# Designing a minibinder for a Thermoprotei methyltransferase domain protein

An aspartate sits among the hydrophobic residues of a strand in our target, a methyltransferase small domain-containing protein from Thermoprotei. The starting design, a 74-residue minibinder, reaches that aspartate with arginines from its second helix and pairs its own second strand with the target's backbone nearby.

Target sequence: MNEIILSIDDLKIKFCKQVYQPSDDSYLLYDTVKQLKLKGKIAEVGSGTGLITLMLAHNNLVIASDLNIMAAKCTLENLKNNNLDDNVDVLCCDNLTPIRDGEIFDYIVFNPPYIPTKTINEEDISWSGGKEGIEVTINFLKESIKRLKQSGRIVCVLSSIMNLKALTKYIEELGYKTKILTKKNFFFETLYVVIIEKPSI

Starting binder: DVVAIDLRDPERERLLREFARELGDDSDEPPYSGPPPVEIVVPKSLSLRDTLARIGRAFARFELPGMADAYKGV

This is the structural model for those sequences.
Amino acid sequence: MNEIILSIDDLKIKFCKQVYQPSDDSYLLYDTVKQLKLKGKIAEVGSGTGLITLMLAHNNLVIASDLNIMAAKCTLENLKNNNLDDNVDVLCCDNLTPIRDGEIFDYIVFNPPYIPTKTINEEDISWSGGKEGIEVTINFLKESIKRLKQSGRIVCVLSSIMNLKALTKYIEELGYKTKILTKKNFFFETLYVVIIEKPSI
Amino acid sequence: DVVAIDLRDPERERLLREFARELGDDSDEPPYSGPPPVEIVVPKSLSLRDTLARIGRAFARFELPGMADAYKGV
């Protein structure tokens, strides 16, 4: 069985079975986050292969989480193979639920999954909705703000196929604002990397 | 290779309590009191002692409930 290895910057990232392979959303997030030069205590929710986590590990204390045990294992294997696991802990869990509420993180990073994996013809095709396009992201936001510092920021990927008007309204109701850092147009969608933070004083 | 460790598993809980006592913590507090499911992924090559130390590191760094108090002096 042939092994796929991504070489990006100084990193070598092995793709793992049953783990989301880096794609356009992953690379857009990677490039954007790299340019931010983040420093601090950081969480990544949905680490996948660990692409973002590995890049962040150079200068940060990082906790990575993924609901998929194969992804959590893949993340740590890639950390080990790049000698970056000293600054990172990896959990298999739902969002950040194992971490106590409080002002813990300087940044929280999230690339929401776009693929309905349980899939075909689920009785609950609430896909009529852009609402399902934002429910995972809303739950992530609820858990994240509980653990984010007042000066902390969330960096995540959004897509034009989501109900972004409803999502943006929800973010404002929480007392945060959304700023677009980068966007990239594709044939069927536009991808955005955004930062979500408290308004400046 | 790596291994996932269930923080709510009773046998892991017992080992973590024993390790905390080796570090001088005589409390009977449970090691992890947060919600399931939760597994921490660690290198398979670690000794038992180094595995327990890495778990304690995560608790201390990231404010996991219960065990953080046991490992604050590590």

All structures here, and all verdicts on binding, are computed rather than measured. Each mutant is made from the current lead, the best design so far, and compared with it.

1. Does changing the binder's Phe62 to Val undermine what the starting design does well? Yes, predicted binding falls sharply. From the second helix, the phenylalanine rests against the target's Lys41, Leu61, Val62, Ile63, Asp89 and Phe105. With valine, the binder cannot be placed reliably, probably because the smaller side chain cannot cover this largely hydrophobic patch.

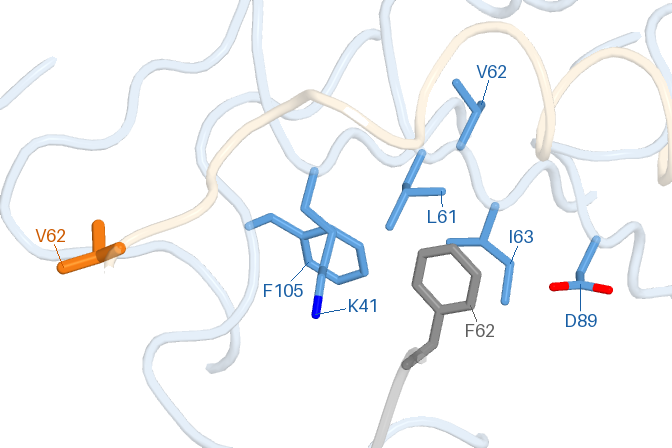
Binder Phe62 (gray) to Val (orange), overlaid on the starting pose, with target Lys41, Leu61, Val62, Ile63, Asp89 and Phe105 in blue. Here and below, any dashes link polar atoms that lie close in one sampled model; the description keeps to bonds found in a majority of the models.

2. True or false: changing the binder's Pro43 to Tyr makes little difference? False; modelled binding deteriorates badly. The proline, in the second strand, touches the target's Leu76 and Lys80, and the mutant yields no trustworthy complex. A bulky aromatic ring may not fit where compact proline does.

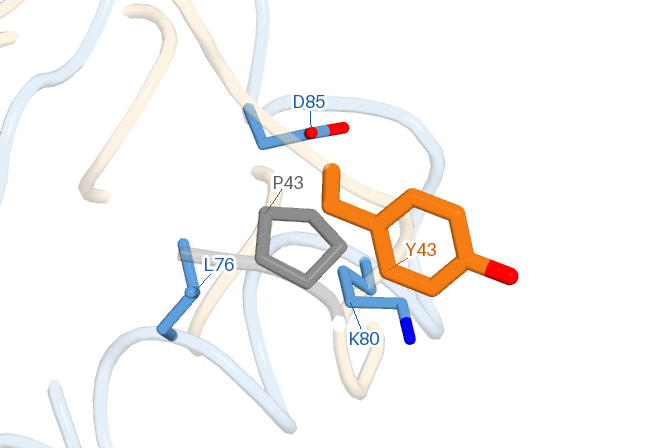
Pro43 to Tyr, overlaid on the starting pose near target Leu76, Lys80 and Asp85.

3. If we switch Val2 to Arg, does the binder hold on any differently? Yes, its predicted hold is far weaker. This first-strand valine lies against Lys73, Leu76 and Glu77 on a target helix. Arginine leaves the binding arrangement uncertain, suggesting that the spot suits a small nonpolar group despite the charges around it.

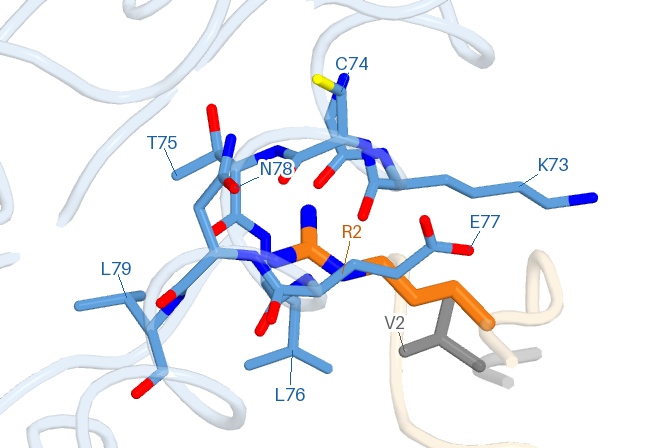
Val2 to Arg, overlaid on the starting pose near target Lys73, Leu76 and Glu77.

4. What consequence does changing the binder's Pro65 to Arg have? Computed binding becomes stronger, and this mutant becomes the current lead. The loop proline only grazes the target's Pro98 and Arg100. Arginine nestles against target Pro98, Ile99 and Arg100, hydrogen-bonds to the backbone of Thr97 and Ile99, pairs its own backbone with Pro98, and forms a salt bridge with Asp101. The binder's Asp69 also gains a salt bridge to target Arg100. Together these seem to outweigh the nearby positive charge of target Arg147.

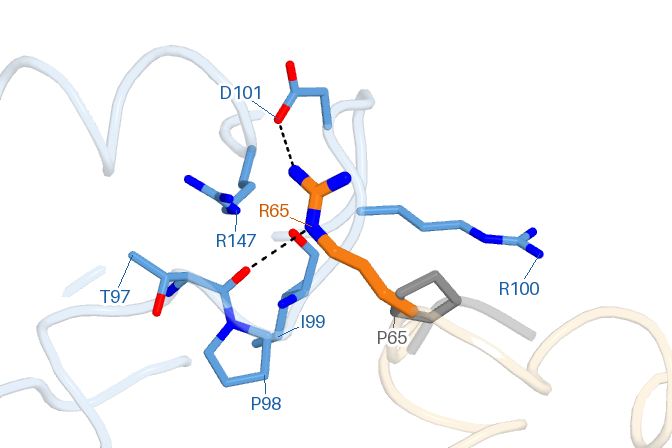
Pro65 to Arg, with target Thr97, Pro98, Ile99, Arg100, Asp101 and Arg147.

5. Does changing the binder's Arg61 to Tyr improve recognition of the target? No, predicted recognition is much worse, with no dependable placement. This second-helix arginine touches target Leu61, hydrogen-bonds with Lys41 and the backbone of Asp86, and pairs with the charge of Asp89. Tyrosine, neutral and stiffer, probably cannot reproduce that network.

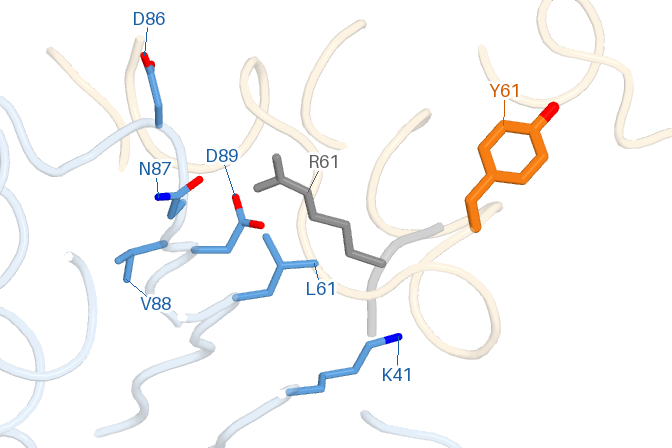
Arg61 to Tyr, overlaid on the lead's pose near target Lys41, Leu61, Asp86 and Asp89.

6. Does changing the binder's Asp69 to Leu undermine the current lead? Yes, severely: the prediction no longer settles on a bound arrangement. The aspartate, in the third helix, forms a salt bridge with target Arg100, which leucine cannot do. That loss may contribute, as may putting a greasy side chain in polar surroundings.

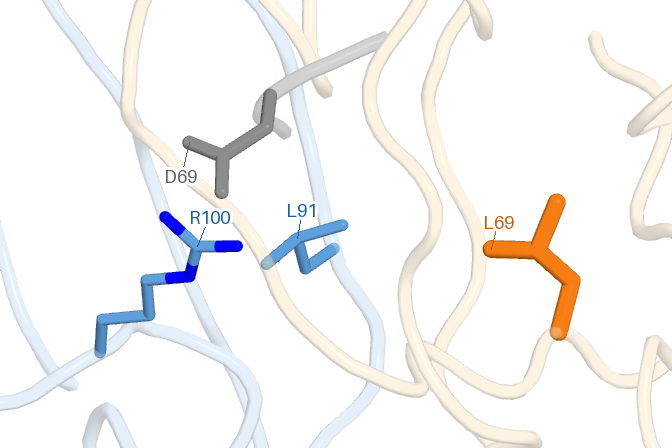
Asp69 to Leu, overlaid on the lead's pose near target Leu91 and Arg100.

7. Is it true that changing the binder's Val2 to Asp hardly matters? No; computed binding deteriorates greatly, and no convincing complex emerges. Both a positive and a negative replacement have now fared poorly here, so valine's nonpolar contact with target Leu76 and the stems of Lys73 and Glu77 is probably what counts.

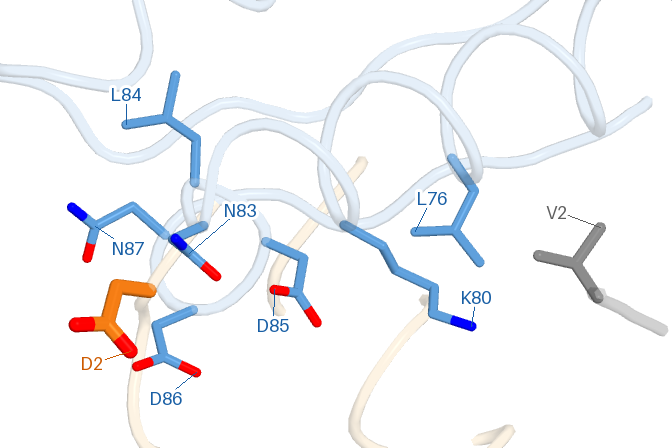
Val2 to Asp, overlaid on the lead's pose with target Leu76, Lys80 and Asn83 through Asn87.

8. If we switch Val41 to Ala, does the binder's grip change? Yes, it is predicted to loosen drastically, leaving the binder's position unclear. This second-strand valine pairs its backbone with target Val90 and tucks against Ala72, Lys73, Leu76 and Val90. Alanine fills less space and favors strands less, so both packing and pairing may suffer.

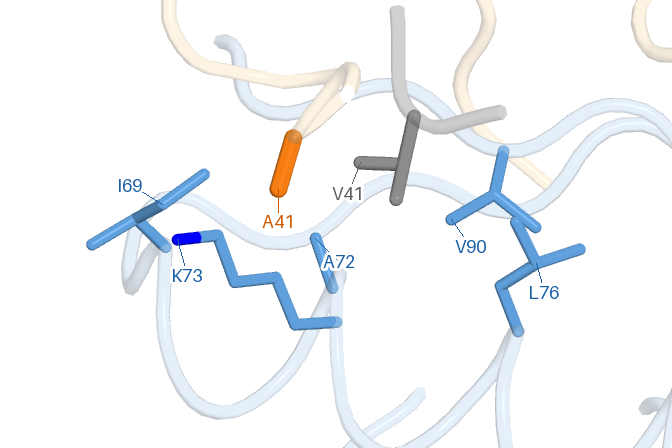
Val41 to Ala, overlaid on the lead's pose near target Ala72, Lys73, Leu76 and Val90.

9. What does changing the binder's Leu64 to Arg do? Expected binding becomes far weaker. The loop leucine sits against the target's Pro98 and Ile99, whereas the mutant has no reliable docking. Pressing a charged group onto that nonpolar surface is likely to be costly.

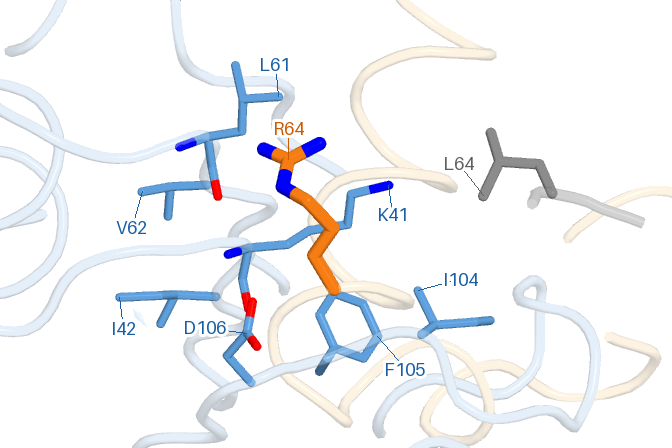
Leu64 to Arg, overlaid on the lead's pose with target Lys41, Leu61, Ile104 and Phe105.

10. Does changing the binder's Arg65 to Glu confer better recognition? No, modelled recognition worsens steeply. Glutamate keeps the backbone bond to target Pro98 and forms a salt bridge with Arg100, but gives up the bonds to Thr97, Ile99 and Asp101. Target Arg100 also loses its packing with binder Glu63 and its bridge to binder Asp69. This target loop apparently prefers a positive hydrogen-bond donor at position 65.

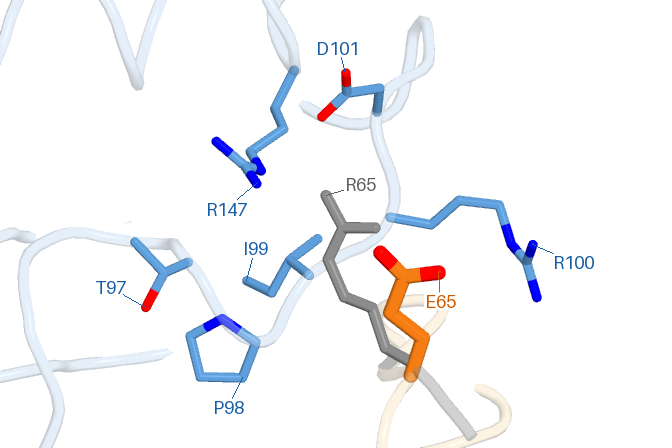
Arg65 to Glu, with target Thr97 through Asp101 and Arg147.

11. Does changing the binder's Pro30 to Asp set the current lead back? Yes, predicted binding is worse. Neither residue makes lasting contact with the target from this loop, yet target Arg100 again loses its packing with binder Glu63 and its bridge to binder Asp69. Removing a rigid proline might shift the loop, but the contacts establish no cause.

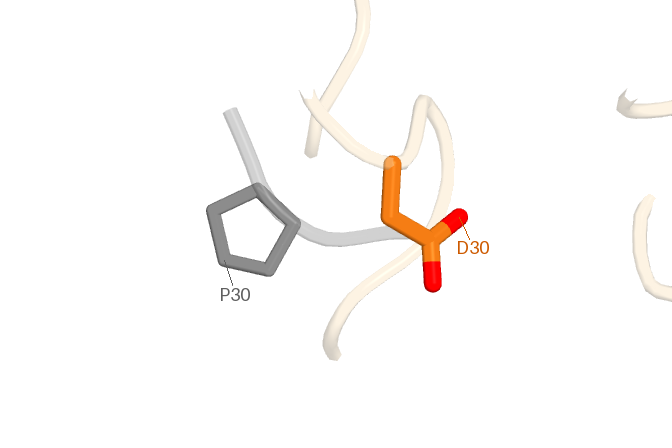
Pro30 to Asp, with no target residue close enough to draw.

12. True or false: changing the binder's Ala58 to Arg leaves binding much the same? False; it deteriorates dramatically in the prediction, with no credible bound structure. The second-helix alanine sits directly against target Asp89. An opposite charge looks attractive there, but there is probably too little room for arginine.

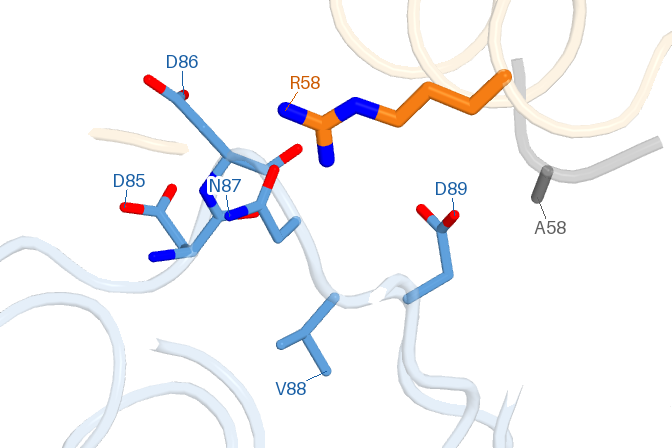
Ala58 to Arg, overlaid on the lead's pose near target Asp85 through Asp89.

13. If we switch Ser45 to Glu, does the binder hold on differently? Yes, it is predicted to hold on better, and the replacement joins Arg65 in the current lead. The loop serine has no persistent target partner, while the longer, negative glutamate forms a salt bridge with target Lys80. The bridges from binder Arg61 to target Asp89 and binder Asp69 to target Arg100 drop out, so their loss alone is unlikely to explain mutants 5 and 6.

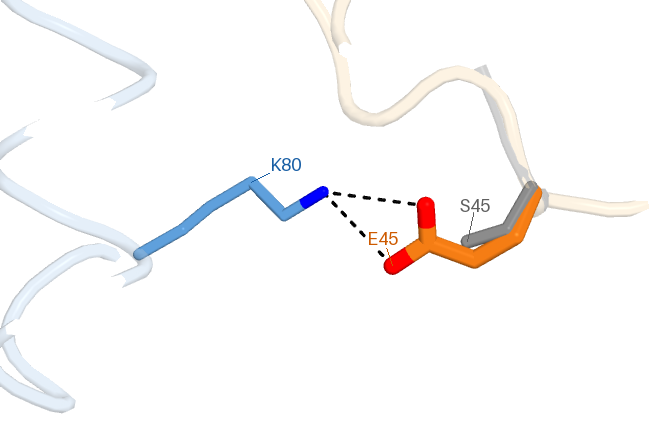
Ser45 to Glu, with target Lys80.

14. What follows from changing the binder's Val3 to Glu? Very little; computed binding is about the same, and the replacement is not kept. Unlike neighboring Val2, this first-strand position makes no sustained target contact with either side chain, which may be why it tolerates a charge.

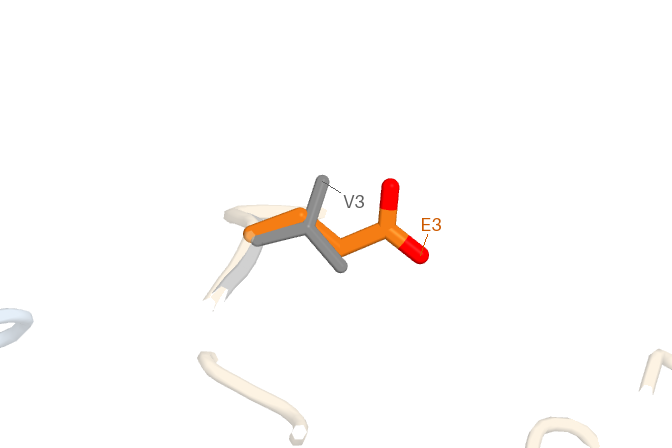
Val3 to Glu, with no target residue near enough to show.

15. Does changing the binder's Asp25 to Ser improve recognition? Yes, predicted recognition improves, and the replacement is kept. Neither side chain engages the target steadily from this loop. Elsewhere, binder Tyr32 gains a hydrogen bond to the backbone of target Thr97, and binder Pro37 settles against target Leu67 and Cys92. Binder Pro35 and Glu63 stop packing against target Thr97 and Arg100 respectively, and binder Arg57 loses its bond to target Asp85. The benefit seems indirect, perhaps through a rearranged loop.

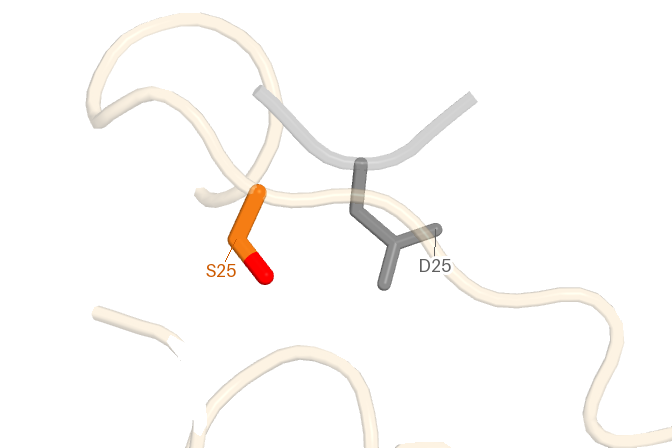
Asp25 to Ser, with no target residue within drawing range.

The best design combines Pro65 to Arg, Ser45 to Glu and Asp25 to Ser. It is predicted to bind far better than the start, with a confidently modelled interface in which binder Glu29, Glu63 and, once more, Asp69 form salt bridges with target Arg100.

Final binder: DVVAIDLRDPERERLLREFARELGSDSDEPPYSGPPPVEIVVPKELSLRDTLARIGRAFARFELRGMADAYKGV

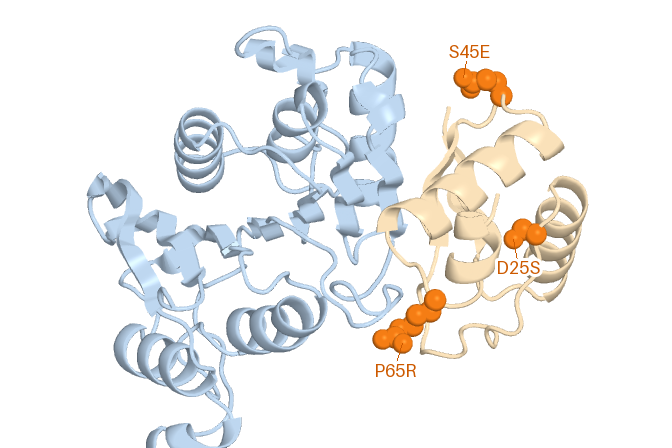
The final complex, with the target pale blue, the binder pale orange, and the changed side chains Ser25, Glu45 and Arg65 as orange spheres.

So what does this target want? The predictions favor a strand paired with target Val90 and Cys92, supported by well-fitted nonpolar side chains on the binder: a large aromatic at 62, valines at 2 and 41, leucine at 64, and compact residues at 43 and 58. Around these, they favor arginine at 61 near target Asp86, arginine at 65 for the target loop from Thr97 to Asp101, glutamate at 45 facing target Lys80, and aspartate at 69 near target Arg100. Away from direct contact, they prefer serine to aspartate at binder position 25, and proline to aspartate at 30. They argue against shrinking the binder's hydrophobic anchors, adding bulk at 43 or 58, putting charge at 2 or 64, or reversing the charge at 65.